Shaping a nanobody against ThiS

An arginine on a helix of the bacterial thiamine biosynthesis protein ThiS is the landmark of this binding site. The starting nanobody gathers much of its CDR3 loop around it, while its framework lies against neighbouring strands and loops of the target.

The target sequence is: MLVYVNGRQQEVPEGSTVADLINLLEVQPRRIAVERNRQLVRRAAFADTSLAPEDRIEIVTLVGGG

The starting nanobody is: QVQLVETGGGLVQPGGSLRLSCTASGFTFSEYVMHWVRQAPGKGLEWLSSIGIDPSDTSYADSVKGRFTISRDNAKNTLYLQMNSLQPDDTAVYFCAREAGPDEKIPGVYWGQGTQVTVSS

Here is the predicted structure of the unmutated complex.
Amino acid sequence: MLVYVNGRQQEVPEGSTVADLINLLEVQPRRIAVERNRQLVRRAAFADTSLAPEDRIEIVTLVGGG
Amino acid sequence: QVQLVETGGGLVQPGGSLRLSCTASGFTFSEYVMHWVRQAPGKGLEWLSSIGIDPSDTSYADSVKGRFTISRDNAKNTLYLQMNSLQPDDTAVYFCAREAGPDEKIPGVYWGQGTQVTVSS
């Protein structure tokens, strides 16, 4: 299925969660925040938040210090 | 258990000031970089400011530089954001955030519940 990550199409397996998406992207995720469809997804909910087709996911990296 | 609680939000007139506080518990506050982030109605998350383990190590988004000041009091486990010259576009829910630890497997930052700031005449 297709979702949008930071405005770009991303294919993910059916039944993928926010946690699965983050792992697929292979980021070092200490400083990220996630929104799904303009709603904050807290880290405790990453594994329990299922993606749907055409979901708009924003992965925001907190910029700070060197 | 990591806990962050934001307070100090409210209704202010344009040009006004507020000071937000974020009280931390469940971790060694002084060992973590801390951040302020906001979400305006119908908008995405916007990073505002960060403060390092060294409290003099601060950084700001251009949109708030010169108006907002981040600080921390490690003895009180409290992060602050002094907001001056507030404008209607500063209306948002304000969150403090702590980075995930270096040994943590679950990604993403820890958030507080947020505190509402409304700037309106």

All structures and binding effects described here are predicted by computer, and none is measured in a laboratory. Residues are numbered sequentially along each chain, not by an antibody scheme. Each round makes a swap in the running best, which at first is the starting nanobody.

What does I106D do in the binder's CDR3? Predicted affinity stays about the same, so the swap is not kept. Ile106 rests against the landmark arginine, target Arg43, and hydrogen bonds to it through the backbone. Aspartate keeps the bond but gives up the packing, and binder Phe95 loses touch with target Leu40. Despite its negative charge, the aspartate forms no salt bridge.

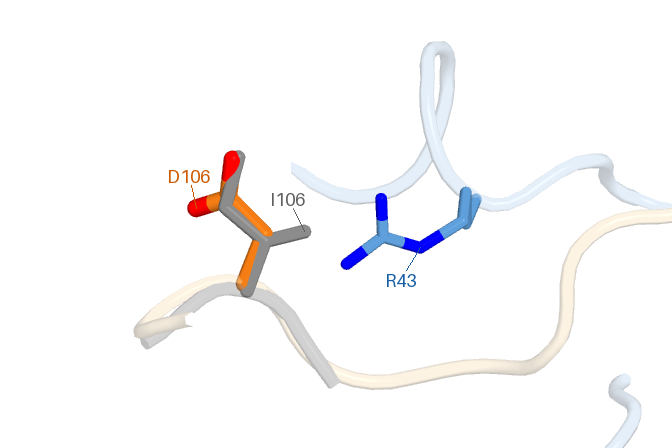
I106D beside target Arg43, with the old side chain in gray, the new one in orange and the target in blue. Dashes in these pictures mark polar contacts in a single prediction; only those that persist from model to model count as bonds in the text.

Does I53E, in CDR2, make a difference? It leaves predicted affinity essentially unchanged, and Ile53 stays. Neither isoleucine nor glutamate makes lasting contact with the target here, which probably explains why trading a hydrophobic side chain for a charged one matters so little.

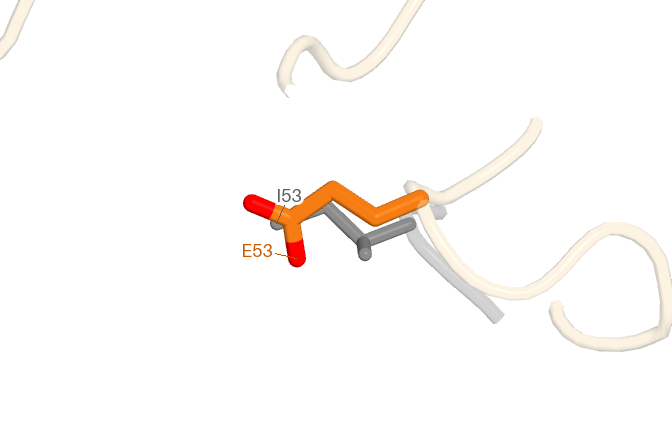
I53E, with no target residue near enough to be drawn.

How does CDR3 respond to P107E? Predicted affinity decreases, and the swap is dropped. Binder Pro107 nestles against target Ile22, Pro29 and Phe46, with its backbone hydrogen bonded to Arg43. The variant cannot be placed reliably on the target, so its contacts are unknown. A long, charged side chain is plausibly a poor match for this small hydrophobic patch.

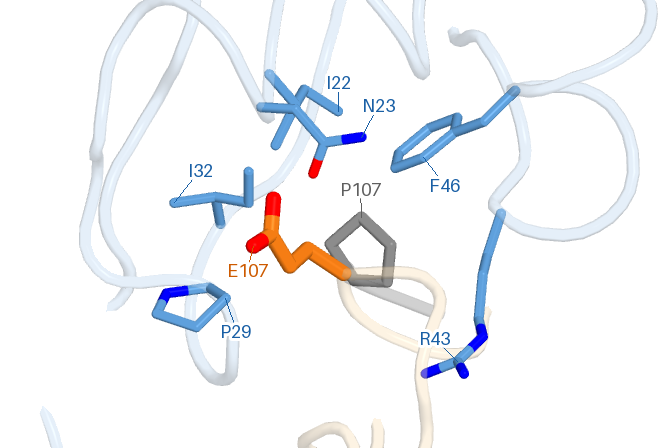
P107E among target Ile22, Asn23, Pro29, Ile32, Arg43 and Phe46.

What comes of reversing a CDR2 charge with D57R? There is no appreciable change in predicted affinity, and Asp57 remains. Both side chains only graze target Gly65, so the charge appears to have little to act on. Binder Phe95 again slips away from target Leu40, with no evident cost.

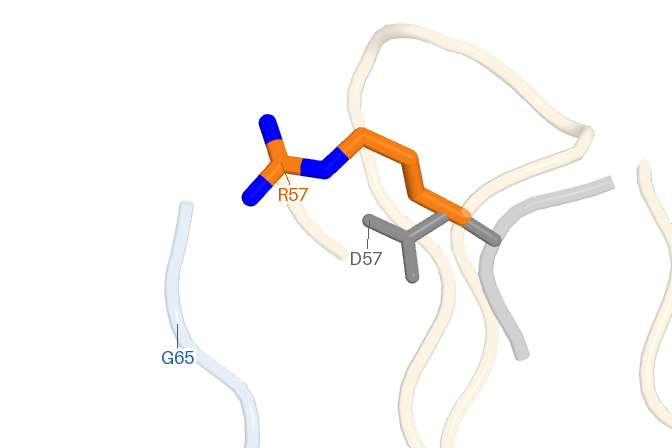
D57R near target Gly65.

What happens with P107A in CDR3? Predicted affinity holds about level, and the running best keeps its proline. Alanine still touches target Ile22 and Pro29 and preserves the backbone bond to Arg43, though it no longer reaches Phe46. Elsewhere, binder Asp57 settles against target Gly65. The proline ring seems dispensable when a small nonpolar residue takes its place.

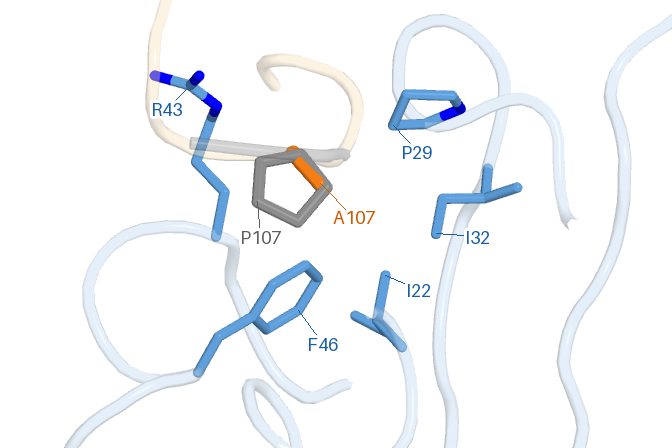
P107A with target Ile22, Pro29, Ile32, Arg43 and Phe46.

And how does P107I fare at the same position? This round brings a decrease in predicted affinity, so isoleucine is set aside. Where proline fits against target Ile22, Pro29 and Phe46, the variant has no dependable binding arrangement. With alanine tolerated and both glutamate and isoleucine disfavored, the likely limit is size or shape, and being hydrophobic is not enough.

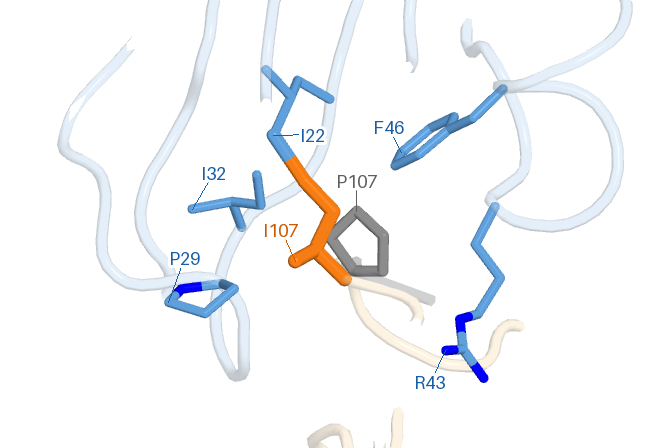
P107I with target Ile22, Pro29, Ile32, Arg43 and Phe46.

What is the effect of V109W, further along CDR3? Predicted affinity decreases, and valine stays. Binder Val109 sits against target Arg31, Ile32 and Leu62, and its backbone hydrogen bonds to that of Ile32, a strand residue. No trustworthy complex emerges with tryptophan. Its bulky rings may keep the two backbones from coming close enough to pair.

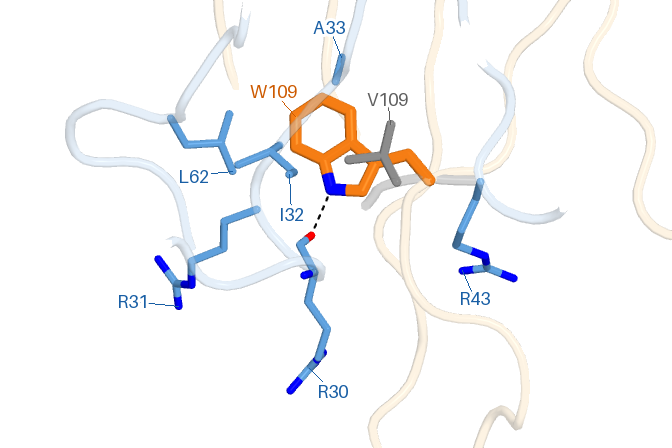
V109W among target Arg30, Arg31, Ile32, Ala33, Arg43 and Leu62.

What follows from G108T, next door in the loop? The swap decreases predicted affinity and is discarded. Binder Gly108 hydrogen bonds through its backbone to target Arg43 and to the backbone of target Pro29. The placement of the threonine variant is uncertain. Glycine fits tight spaces and adopts backbone angles that other residues resist, and either property could matter here.

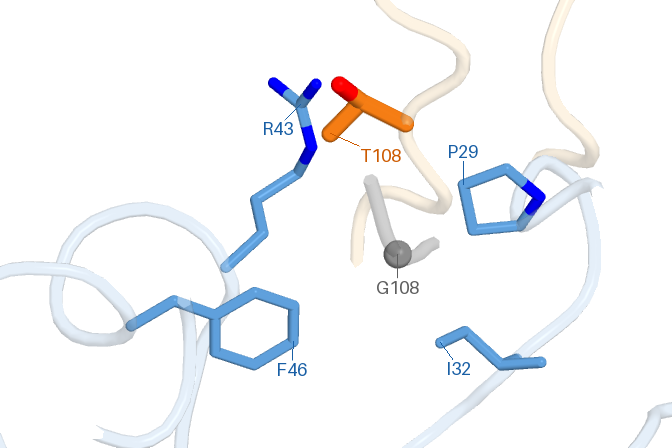
G108T laid onto the earlier design's pose, with target Pro29, Ile32, Arg43 and Phe46.

How does I106E compare with the running best? The two are about equal in predicted affinity, so Ile106 remains in CDR3. Like aspartate, glutamate retains the backbone bond to target Arg43, loses the packing against it and makes no salt bridge. Together these swaps suggest that the position contributes mainly through its backbone.

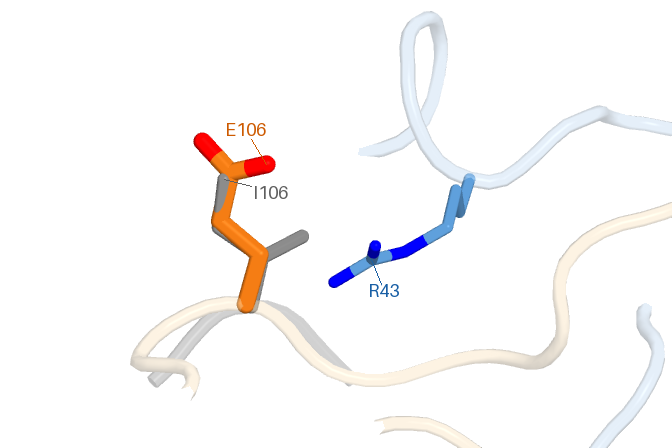
I106E beside target Arg43.

What does A100W do near the start of CDR3? Predicted affinity decreases, and the swap goes no further. Binder Ala100 lies close against target Arg30 and uses its backbone to hydrogen bond with that residue. The tryptophan variant finds no convincing position on the target, perhaps because so close an approach leaves no room for a large side chain.

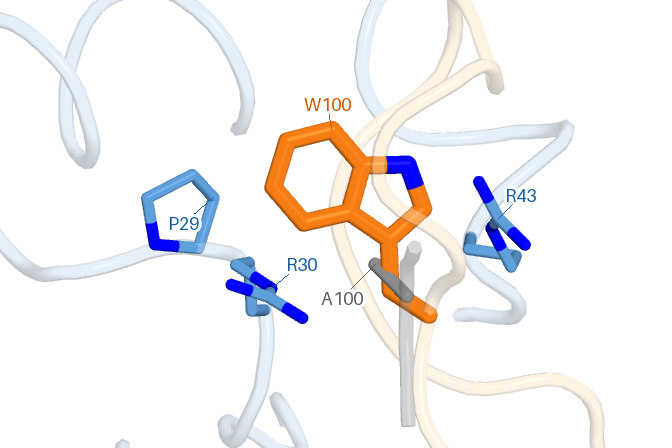
A100W with target Pro29, Arg30 and Arg43.

Does P102A, in the same loop, change anything? Predicted affinity is much as before, and Pro102 is retained. The proline leans on target Arg30, whereas alanine only brushes it. Neither this contact nor the stiffness of the ring appears to contribute much at this position.

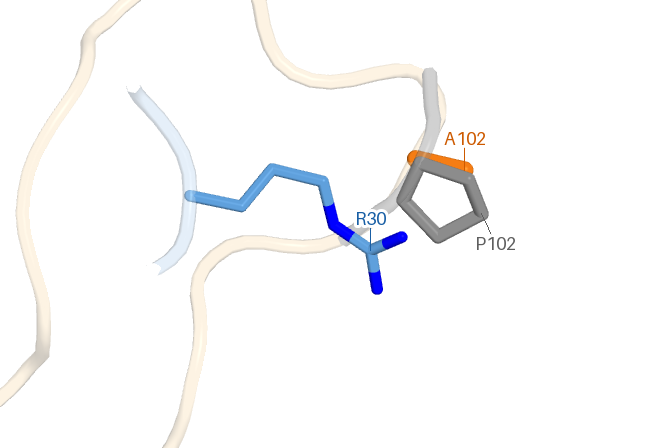
P102A beside target Arg30.

What about S50N in CDR2? The round ends with predicted affinity roughly unchanged and serine still in place. Binder Ser50 hydrogen bonds to the backbone of target Val63 and touches Gly64, while asparagine makes no persistent contact. Binder Trp47 also loses its bond to Val63, and binder Phe95 its contact with target Leu40. New packing may compensate, as Trp47 meets target Gly64 and binder Trp111 meets target Arg42.

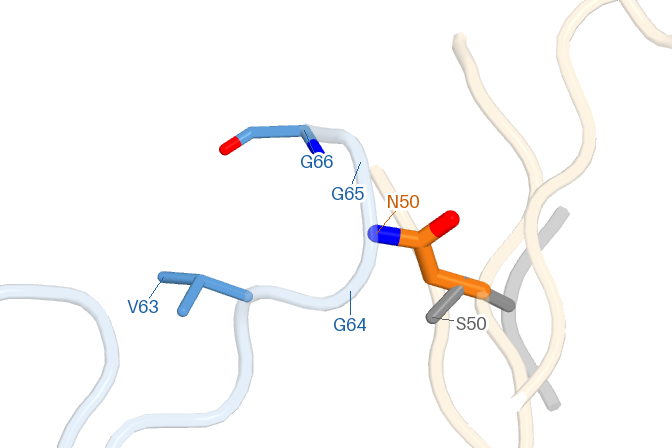
S50N near target Val63, Gly64, Gly65 and Gly66.

How does CDR3 take G108M? Predicted affinity decreases, so glycine is kept. The modelled complex is too uncertain to show whether the backbone bonds to target Pro29 and Arg43 survive. Since flexible methionine and short, branched threonine both lose ground, the trouble may lie in having a side chain here at all.

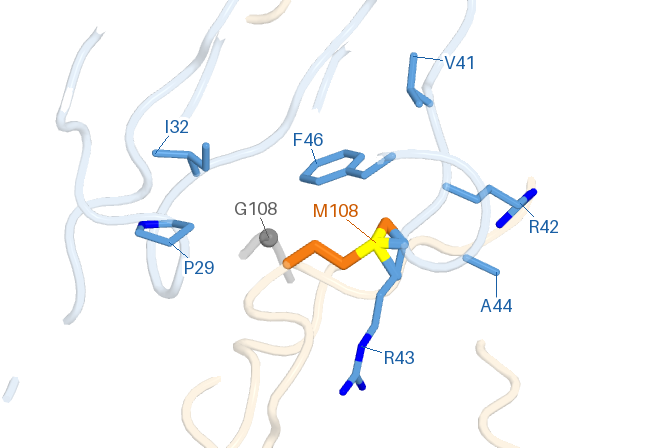
G108M among target residues including Pro29, Ile32, Arg42, Arg43 and Phe46.

What does H35F do in CDR1? Predicted affinity increases, and this variant becomes the running best. Binder His35 touches only target Leu62, but phenylalanine reaches Arg31 as well. A nonpolar aromatic ring suits a leucine and can also lie against an arginine side chain, which may explain the gain. The surroundings adjust too. Binder Val33 picks up target Arg31 as binder Glu99 lets go of it, binder Trp111 meets target Arg42, and binder Trp47 loses its bond to target Val63.

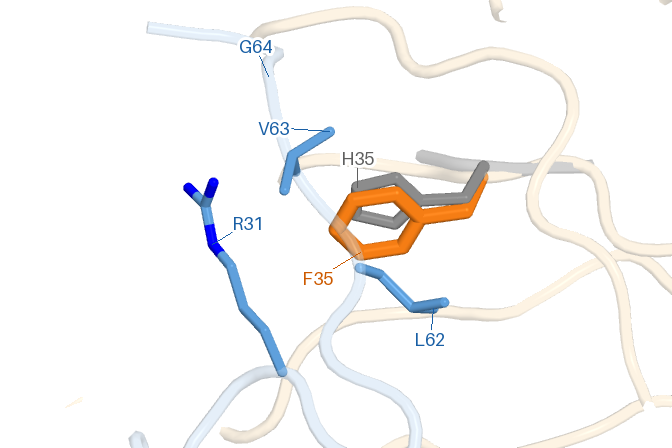
H35F with target Arg31, Leu62, Val63 and Gly64.

With Phe35 carried forward, what does E104W do in CDR3? It decreases predicted affinity and is not adopted. Binder Glu104 forms a salt bridge with target Arg43, and tryptophan exchanges this for packing against target Pro29 and Arg30. On such an arginine-rich surface, the added packing apparently cannot repay the loss of a well-placed negative charge.

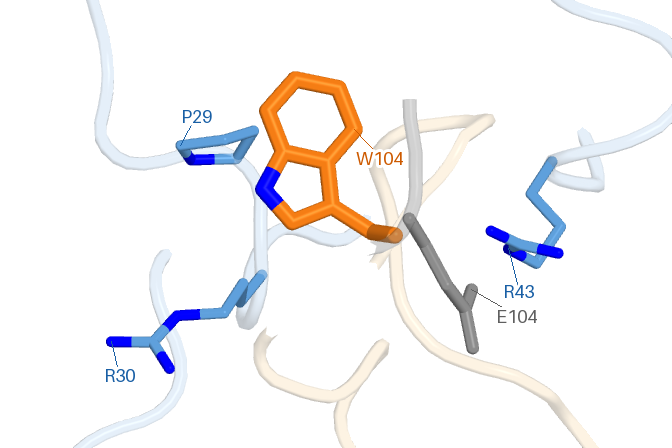
E104W with target Pro29, Arg30 and Arg43.

Where does V109Y leave the design? Predicted affinity decreases, and the running best keeps Val109. Tyrosine preserves the packing against target Arg31 and Leu62 and also touches Ile32, but the backbone bond to Ile32 disappears. Binder Val33 and Phe35 both lose contact with Arg31, and gains elsewhere, including a backbone bond from binder Lys105 to target Arg30, do not make up the difference. As with tryptophan, a large ring probably crowds a spot that valine fits.

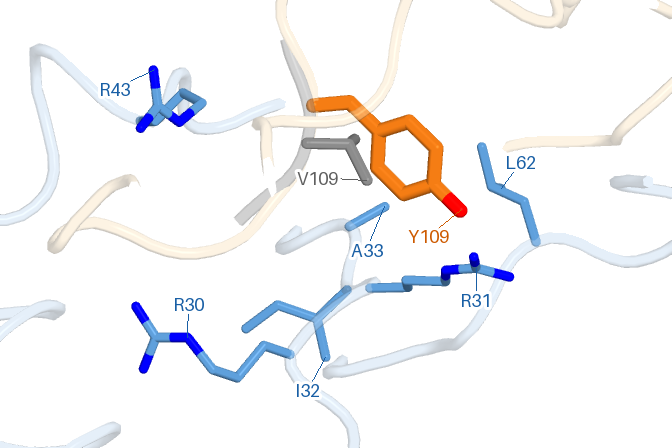
V109Y among target Arg30, Arg31, Ile32, Ala33, Arg43 and Leu62.

What is the result of F35K in CDR1? Predicted affinity decreases sharply, and phenylalanine stays. Its ring spans target Arg31 and Leu62, whereas the lysine variant yields no reliable picture of the complex. A reasonable inference is that lysine both removes a broad nonpolar surface and brings a positive charge close to a positive arginine.

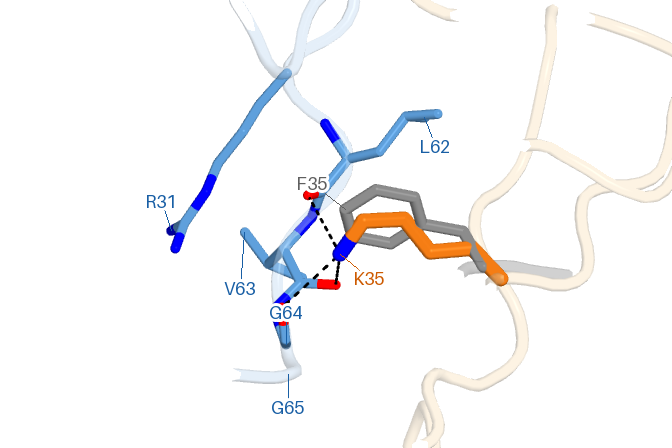
F35K with target Arg31, Leu62, Val63, Gly64 and Gly65.

How does A100P affect CDR3? A large increase in predicted affinity follows, and Pro100 joins Phe35 in the running best. Proline gives up alanine's backbone bonds to target Arg30 but lies against both Arg30 and Arg31. The loop's contacts shift around it. Binder Glu99 loses its salt bridge to Arg30 and engages Arg31, while the backbone of binder Glu104 bonds to Arg30. Binder Pro107 leaves target Pro29 for Arg30, and binder Pro102 disengages. Compact where tryptophan is bulky, proline may hold the loop in a shape that suits these arginines, though the contacts alone cannot establish that.

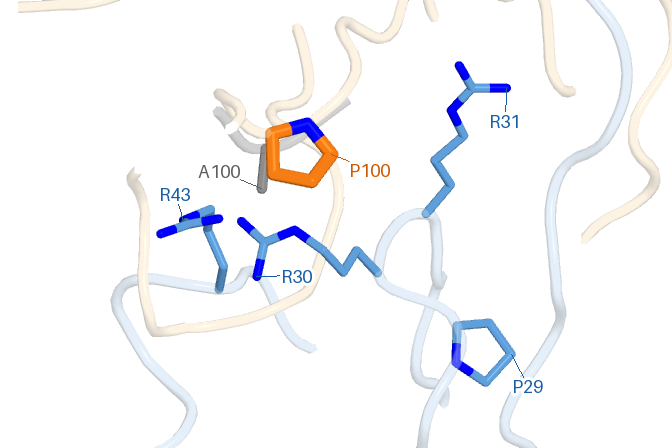
A100P with target Pro29, Arg30, Arg31 and Arg43.

With Pro100 in place, what does F35L do in CDR1? Predicted affinity decreases steeply, so Phe35 is retained. Leucine still touches target Leu62 but misses Arg31. Binder Val33 loses target Gly65 and binder Ser50 loses its bond to target Val63, although binder Trp47 gains contacts with target Val63 and Gly64. Binder Gln39 switches its hydrogen bond from target Arg38 to target Glu35. Hydrophobicity alone seems insufficient, since of the residues tried here only phenylalanine is seen to reach both Arg31 and Leu62.

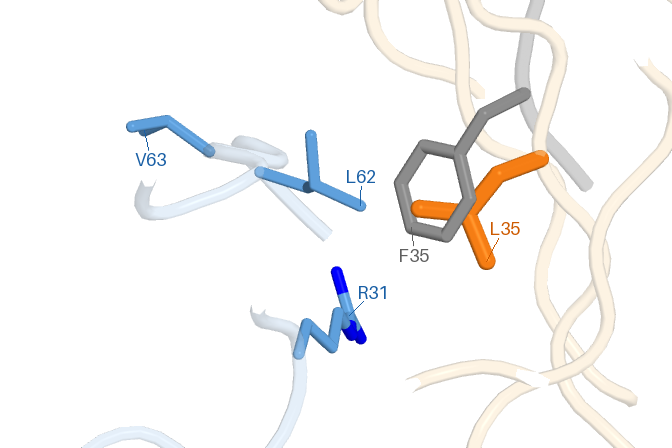
F35L with target Arg31, Leu62 and Val63.

The best design overall is H35F+A100P. Its predicted affinity is far higher than that of the starting nanobody, and its interface is modelled with confidence.

Its sequence is: QVQLVETGGGLVQPGGSLRLSCTASGFTFSEYVMFWVRQAPGKGLEWLSSIGIDPSDTSYADSVKGRFTISRDNAKNTLYLQMNSLQPDDTAVYFCAREPGPDEKIPGVYWGQGTQVTVSS

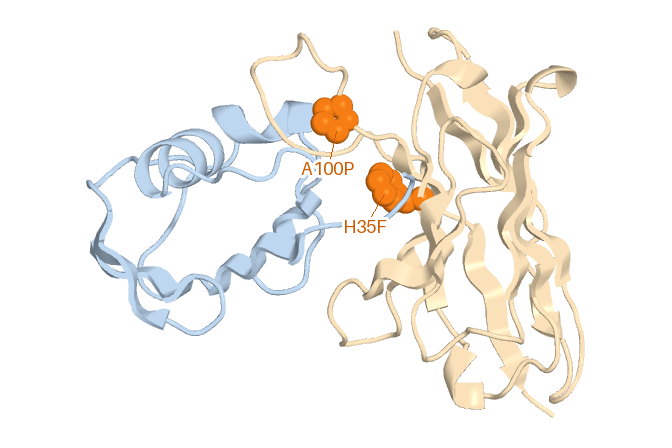
The whole final complex, with the target in pale blue, the binder in pale orange and the side chains of H35F+A100P as orange spheres.

The predictions favor a binder whose CDR3 fits closely around target Arg30, Arg31 and Arg43, using compact residues and backbone hydrogen bonds. On the binder, that means proline at position 100, a small nonpolar residue such as proline or alanine at 107, glycine at 108, and valine at 109, where the backbone pairs with target Ile32. Negative charge appears useful where it makes a salt bridge, as binder Glu104 does with target Arg43. Binder Glu99 pairs similarly with target Arg31, though no round tests it.

Outside CDR3, the predictions favor phenylalanine at binder position 35, spanning target Arg31 and Leu62. The modelled framework adds nonpolar packing, with binder Val37 and Trp47 on target Leu62 and binder Phe95 and Trp111 on target Leu40, but these positions are also untested. Binder positions 50, 53, 57, 102 and 106 accept the swaps tried without predicted benefit. The changes to avoid are large aromatics at 100 and 109, larger side chains at 107, replacement of the glycine at 108, trading the salt bridge at 104 for bulk, and lysine or leucine at 35.